# A minibinder against the strand and helix face of a DUF6968 protein

The binder covered a surface of the DUF6968 domain-containing protein from Caulobacteraceae where strands and a charged loop lie beside a partly hydrophobic helix. Its third helix ran mainly along the strands, and its fourth lay against the target helix.

Target sequence: MSDIVCEREFNTTIDGVVRPILVVWDRPQPDRHDWRCDYRIFWPGGEISAGCAYGVDSAQALVLSLYQVGGRLETADMPVRWLDNPENELGLPSFSHEETTGDAP

Starting binder: SKEEELKKLAKDFGLSDEVLKKMLKALNSPDKDKIYNDISEIFYDEFHKSGRPFFDFSFNLEFQKRLNYIIFKLQ

The predicted pose of the binder on its target:
């Protein structure tokens, strides 16, 4: 299988029980003219979400894969936490880093 | 609707009607992760043809942000 380059355990609460959510990122690999970084999210209950991000080099692919996982966890239909931090403070880059903070109508 | 938002997304990123048709067909899957991944692959294939490495990162990030909302947040 692929080499895992990094991983993080998150948690959620289901029916009053704290359950782990595991995320692994695979070593970025060349793909066509660029690079791809695959990831897998192992949800409570056994479901696996898999995806990948592309970049012009391995670092960019990895960075984009961190954004994708962050976004996917933030839009999950369960509360996701990292350690004892507040919900959605996951220590990952965030799609919601738009500079505007609420001036939209 | 997801269909209307995908049309807008495709227009905003300059994607052709043929590419949009592929994206819309991907919505037929019951697996949202598959939908997201398939549309992402379609986008990457088209954007890759441009040979714009820096824009690939910035375009891809913005596209992925909007796609994430459409697939996982939008009813």
């Amino acid at each position: 299988m692929s080499d895992i380059v990094c991983e993080r355990e998150f948690n959620t609460t289901i029916d009053g029980v704290v359950r782990p959510i595991l995320v692994v990122w695979d070593r970025p690999q060349p793909d066509r003219h660029d690079w791809r970084c695959d990831y897998r999210i192992f949800w409570p209950g056994g479901e696996i979400s898999a995806g990948c991000a592309y970049g012009v080099d391995s670092a960019q692919a990895l960075v984009l894969s961190l954004y994708q996982v962050g976004g996917r966890l933030e839009t999950a239909d369960m509360p996701v936490r990292w350690l004892d931090n507040p919900e959605n403070e996951l220590g990952l880059p965030s799609f919601s880093h738009e500079e505007t903070t609420g001036d939209a109508p | 609707s997801k269909e209307e938002e995908l049309k807008k997304l495709a227009k905003d990123f300059g994607l052709s009607d043929e590419v949009l048709k592929k994206m819309l067909k991907a919505l037929n899957s019951p697996d949202k992760d598959k939908i997201y991944n398939d549309i992402s692959e379609i986008f990457y294939d088209e954007f890759h043809k441009s040979g714009r490495p820096f824009f690939d990162f910035s375009f891809n990030l913005e596209f992925q942000k909007r796609l994430n909302y459409i697939i996982f947040k939008l009813q």

All structures and binding outcomes here were predicted by computation, and none was measured.

## The strands and charged loop

The first mutant was Ser40Gln+His48Ser, in the third helix, where Ser40 had no steady partner and His48 rested on target His33. It was predicted to bind better and became the best design so far. Ser48 only grazed the loop, but Gln40 met target Tyr54 and hydrogen-bonded to target Gln68 and the Cys52 backbone. That bridge from strand to helix plausibly helped, though neither change was tested alone.

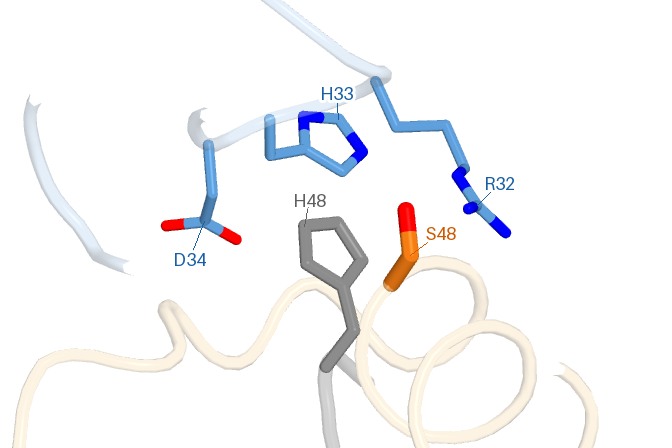
His48Ser beside target Arg32, His33 and Asp34, with the old side chain gray, the new one orange and target residues blue. Here and below, any dashes link polar atoms that lie close in one sampled model; the discussion ignores those that don't recur across predictions.

Tyr44Val+Phe54Leu replaced a tyrosine lying against target Arg32, Asp34 and Tyr54, and a loop phenylalanine with only glancing contacts. The predicted effect was negative. Leu54 reached target Asp34, but Val44 kept only target Tyr54, perhaps leaving the loop less well covered.

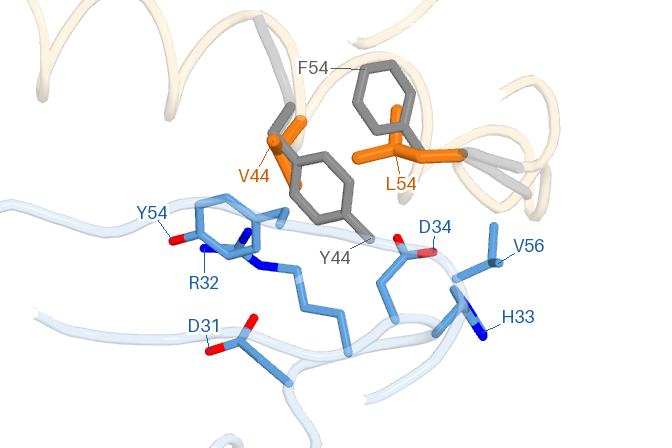
Tyr44Val+Phe54Leu near target Arg32, Asp34 and Tyr54.

## Across strand and helix

Ser48Tyr+Asn68Phe changed the lightly engaged serine and an asparagine sitting on target Gly71 and Phe95. A large predicted loss followed. Tyr48 met target His33 and Asp34, and Phe68 added target Thr75, but binder Asp33 and Lys73 lost packing. The rings may have shifted the binder's seating.

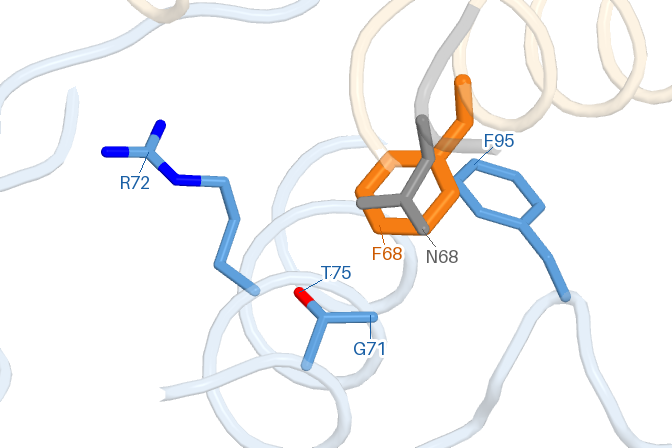
Asn68Phe near target Gly71, Thr75 and Phe95.

In Asn37Thr+Lys65Arg, the asparagine had hydrogen-bonded to the target Ala50 backbone and the lysine had leaned on target Phe95. This mutant was predicted to bind far more weakly. Arg65 kept its contact, whereas Thr37 lost the bond, probably for lack of reach.

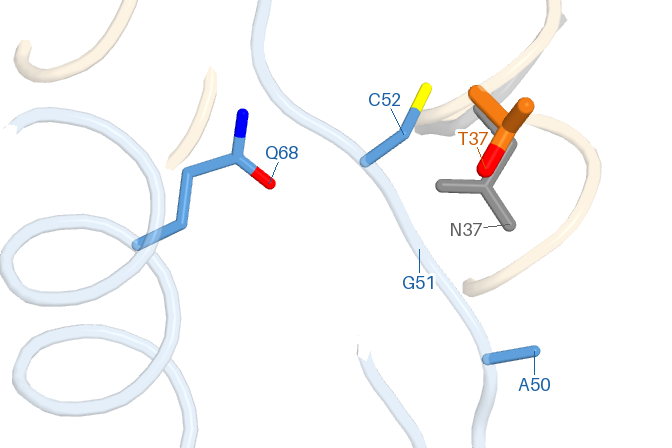
Asn37Thr beside target Ala50, Gly51 and Cys52.

Asn60Leu+Phe72Tyr altered residues touching target Leu64 and target Arg72 and Thr75, respectively. The predicted effect was positive, and both changes joined the best design so far. They kept the same partners, while binder Gln64 gained packing and a backbone hydrogen bond at target Leu64. The fourth helix may have settled more snugly.

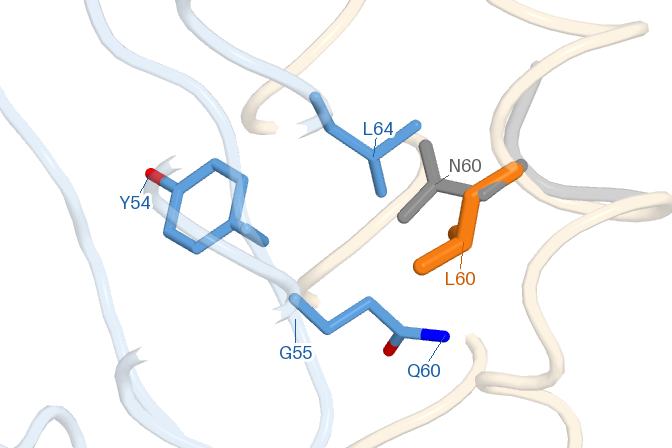
Asn60Leu near target Tyr54, Gln60 and Leu64.

Leu60Asn+Asn68His reverted the leucine on target Leu64 and replaced an asparagine that touched target Phe95 and now bonded to the Gly71 backbone. Predicted binding was about the same, so neither was kept. His68 and binder Gln64 lacked the earlier backbone bonds, but new hydrogen bonds, including one from Asn60 to the target Tyr54 backbone, may have compensated.

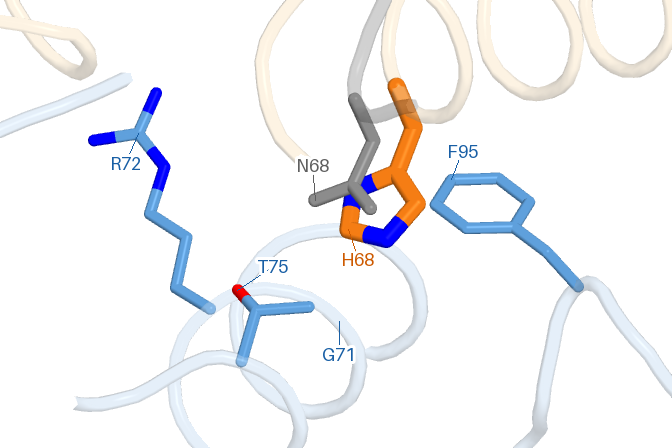
Asn68His beside target Gly71, Arg72 and Phe95.

Tyr69Met+Tyr72Gln exchanged one tyrosine that brushed target Asp103 and another lying on target Arg72 and Thr75. The predicted loss was large. Met69 scarcely engaged the target, and Gln72 retained only Thr75, suggesting that a ring against the arginine was useful.

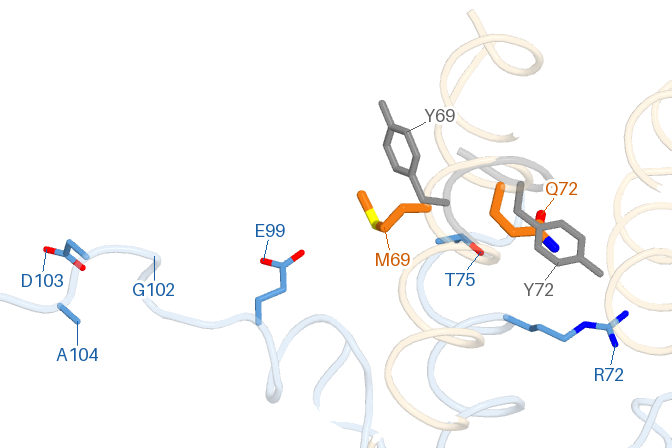
Tyr69Met+Tyr72Gln with target Arg72, Thr75, Glu99 and Asp103.

Tyr44Val+Gln64His changed the tyrosine at the charged loop and a glutamine that touched target Phe95 and bonded to target Gln68 and the Leu64 backbone. It was predicted to bind worse. Val44 held only target Tyr54, and His64 made neither hydrogen bond, so either could have contributed.

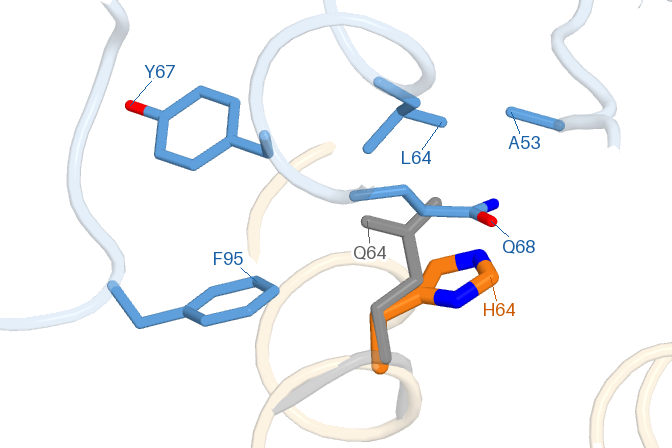
Gln64His among target Leu64, Gln68 and Phe95.

Gln64His+Asn68His replaced both amides that bonded to the target helix backbone, at Leu64 and Gly71. The result was a predicted loss. Both histidines touched target Phe95, but neither reproduced those bonds, probably because a rigid ring places its polar atoms differently.

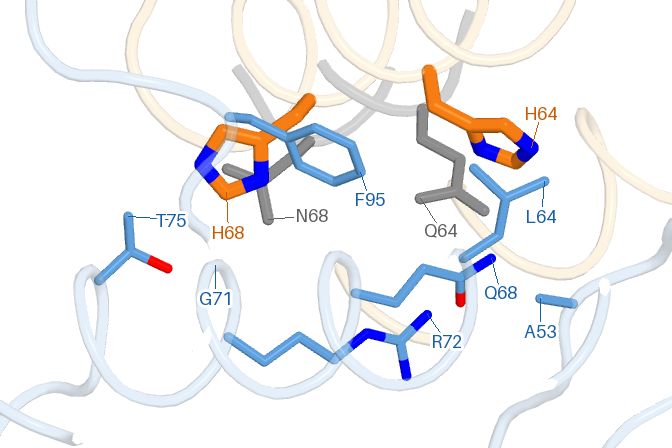
Gln64His+Asn68His along target Leu64, Gln68 and Gly71.

## The loops and strand edge

Tyr44Val+Phe54Leu came up again on the updated design, where Tyr44 touched target Arg32, Asp34 and Tyr54 and Phe54 had no steady partner. This time the predicted effect was neutral, and the pair was left behind. Val44 retained target Arg32 and Tyr54, while Leu54 met target Tyr54 and bonded through its backbone to target Asp34, possibly offsetting the missing ring.

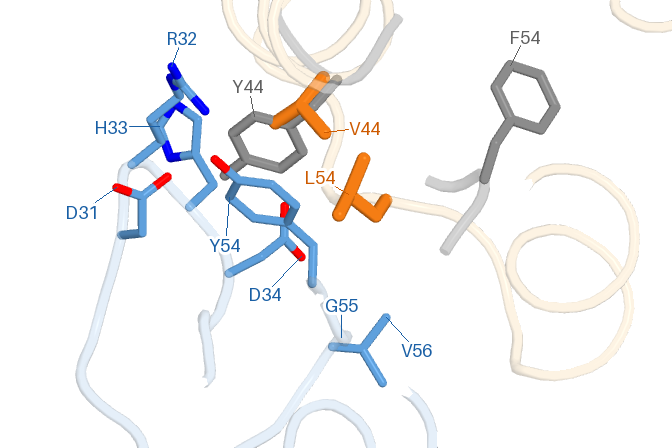
Tyr44Val+Phe54Leu with target Arg32, Asp34, Tyr54 and Val56.

Asn37Asp+Arg52Glu changed the asparagine bonded to target Ala50 and a loop arginine with no lasting contact. Predicted binding fell sharply. Glu52 remained unengaged and Asp37 lost the bond, consistent with a carboxylate being unable to donate hydrogen to a backbone carbonyl. The added negative charge may also have suited this acidic target poorly.

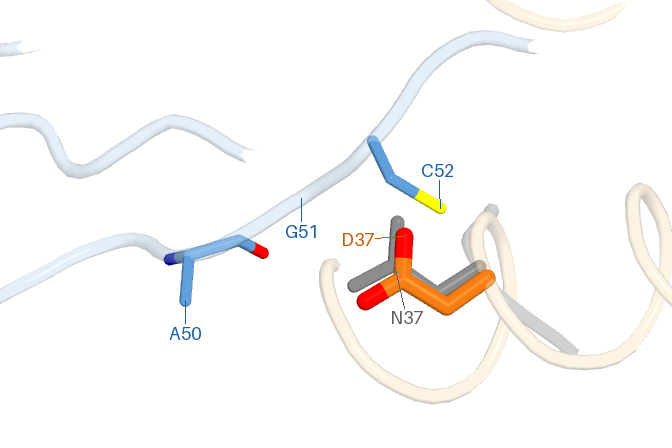
Asn37Asp beside target Ala50, Gly51 and Cys52.

## The hydrophobic patch and neighboring strand

Gln64Met+Lys65Leu replaced the doubly hydrogen-bonded glutamine and its neighbor, both touching target Phe95. The mutant was predicted to bind more weakly. Leu65 stayed on that ring, while Met64 lay against target Leu64 and Gln68 without bonding. Hydrophobic contact apparently did not make up for the amide.

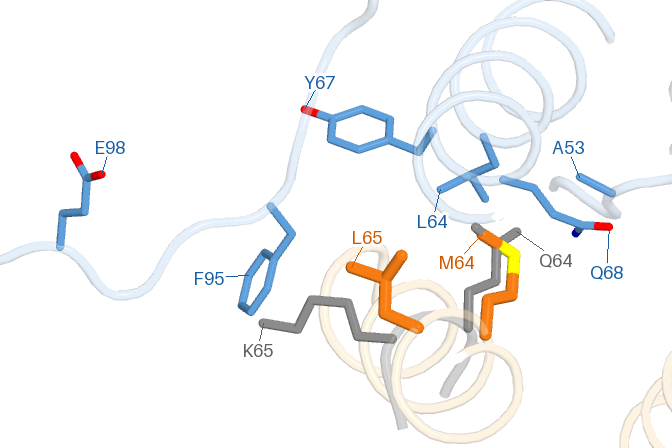
Gln64Met+Lys65Leu near target Leu64, Gln68 and Phe95.

Phe57Tyr+Leu61Trp altered two residues that shared target Leu64 and Tyr67 and extended to target Val63 and Phe95, respectively. The effect on predicted binding was negative. Trp61 reached additional residues in the target's tail, but Tyr57 and binder Leu60 lost their packing. Extra bulk or the new hydroxyl may have disturbed the fit.

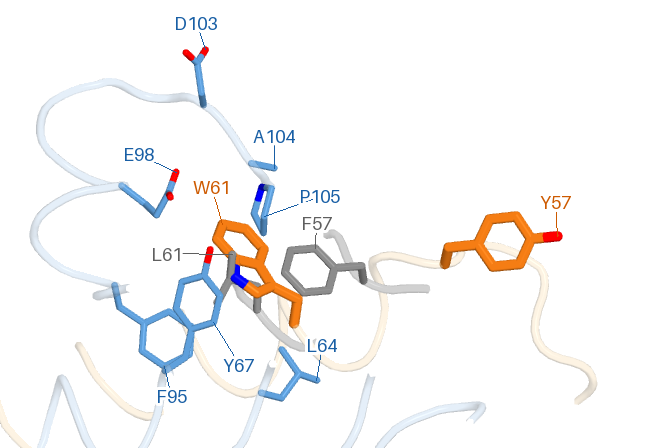
Phe57Tyr+Leu61Trp with target Leu64, Tyr67, Phe95 and Pro105.

Asn37Tyr+Tyr44Ile exchanged the partner of target Ala50 and the ring spanning target Arg32, Asp34 and Tyr54. It gave a predicted loss. Tyr37 bonded to target Arg36 and touched target Cys52, while Ile44 kept only target Tyr54. The new contacts seemingly counted for less than the old.

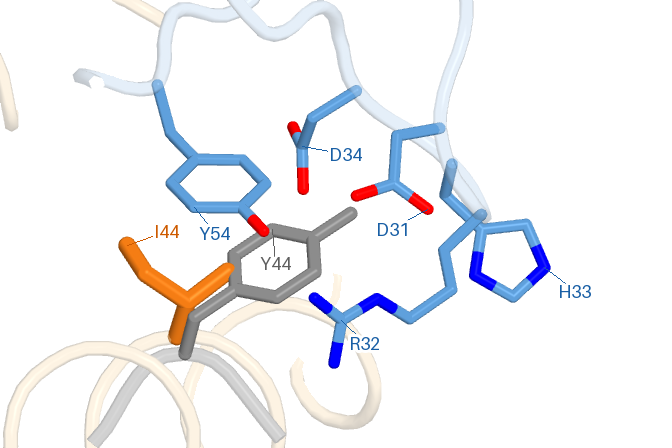
Tyr44Ile near target Arg32, Asp34 and Tyr54.

Asn37Leu+Lys65Trp revisited the contacts with the target Ala50 backbone and Phe95. Binding was predicted to weaken. Leu37 touched target Gly51 but lost the hydrogen bond. Trp65 sat on target Phe95 while binder Gln64 and Asn68 left it, so both sites may have suffered.

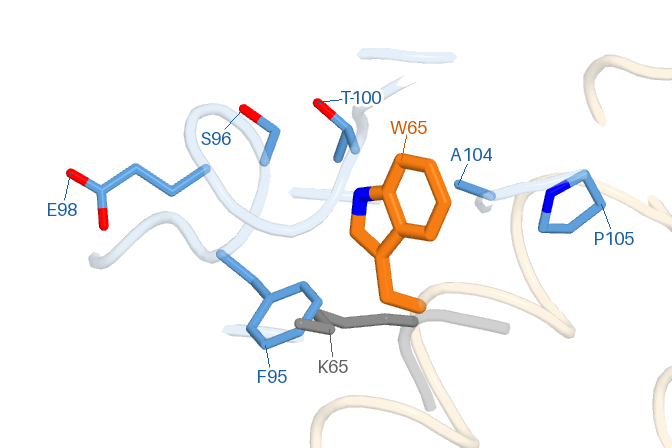
Lys65Trp beside target Phe95, Glu98 and Pro105.

## The polar center and the rims

Gln40Leu+Tyr72Leu replaced the glutamine bridging target Cys52 and Gln68 and the ring on target Arg72 and Thr75. The predicted effect was strongly negative. Leu72 kept both partners, whereas Leu40 retained only packing on target Tyr54, making the lost hydrogen bonds the likelier cause.

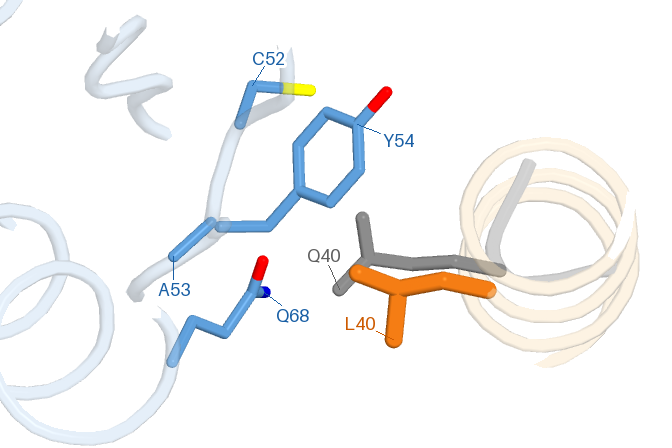
Gln40Leu among target Cys52, Tyr54 and Gln68.

In Asp45Asn+Tyr69Lys, the aspartate had formed a salt bridge with target Arg32 and the tyrosine had skimmed target Asp103. This mutant was predicted to bind far worse. Asn45 kept a hydrogen bond to the arginine, and binder Glu41 lost its bond to target Tyr54. A new salt bridge from Lys69 to target Glu99 apparently could not compensate.

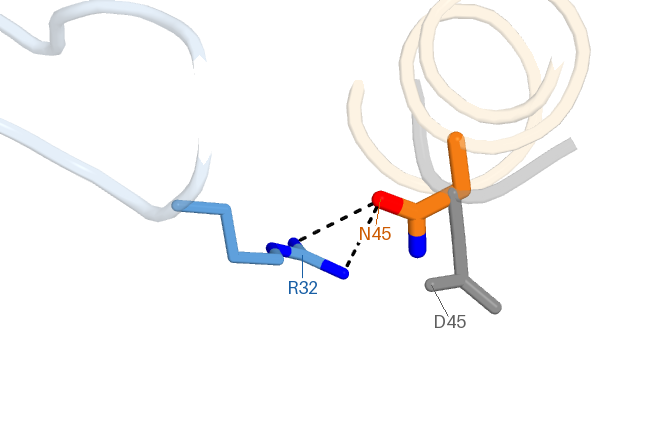
Asp45Asn beside target Arg32.

Gln64Tyr+Tyr72Gln changed the glutamine bonded to target Leu64 and Gln68 and the tyrosine over target Arg72 and Thr75. It brought a large predicted loss. Tyr64 bonded to the target Tyr54 backbone instead, and Gln72 again missed the arginine. Both plausibly loosened the hold on the target helix.

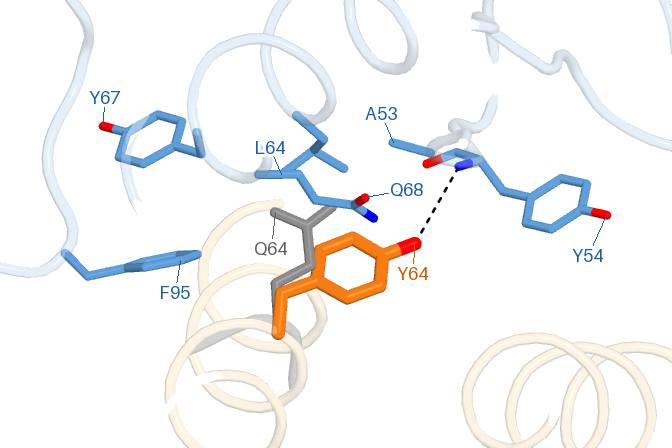
Gln64Tyr near target Ala53, Tyr54, Leu64 and Phe95.

Tyr36Phe+Lys65Ala trimmed residues resting on target Gln68 and Phe95, respectively. Predicted binding hardly moved, and the best design so far stood. Both contacts survived, although some packing nearby was lost, suggesting that the hydroxyl and the lysine's charge were dispensable.

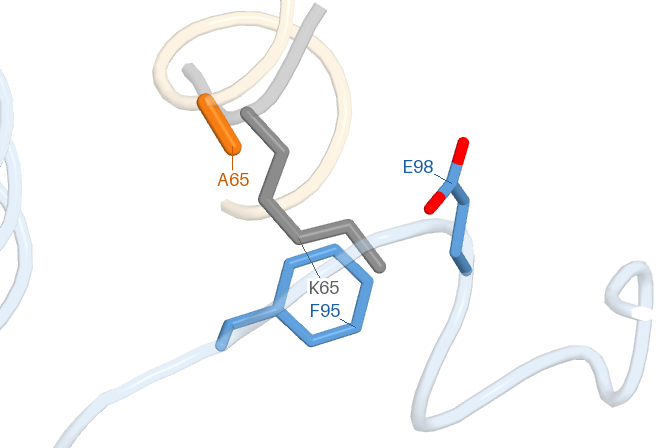
Lys65Ala beside target Phe95 and Glu98.

## The whole interface

The best design overall carried Ser40Gln+His48Ser+Asn60Leu+Phe72Tyr. It had a confidently modelled interface and was predicted to bind far more tightly than the start.

Final binder: SKEEELKKLAKDFGLSDEVLKKMLKALNSPDKDKIYNDIQEIFYDEFSKSGRPFFDFSFLLEFQKRLNYIIYKLQ

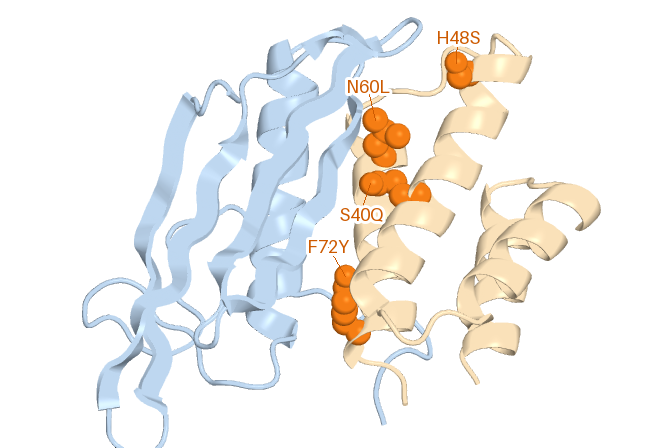
The final complex, with the target pale blue, the binder pale orange and side chains that differ from the start as orange spheres.

The predictions favor amides that reach the target backbone: binder Asn37 at target Ala50, Gln40 at target Cys52 and Gln64 at target Leu64, with both glutamines also bonding to target Gln68. Beside these, they favor binder Phe57, Leu60 and Leu61 as hydrophobic cover around target Leu64. At the rims, they favor acidic binder Glu41 and Asp45 at target Arg32, usually with Tyr44 alongside, and an aromatic at binder position 72 against target Arg72.

Because changes came in pairs, these preferences remain inferences. Binder positions 36 and 65 tolerated trimming, but the predictions argue against replacing those three amides, neutralizing Asp45, or placing bulky rings such as Trp61, Trp65 or Phe68 on the fourth helix, even where they add contacts.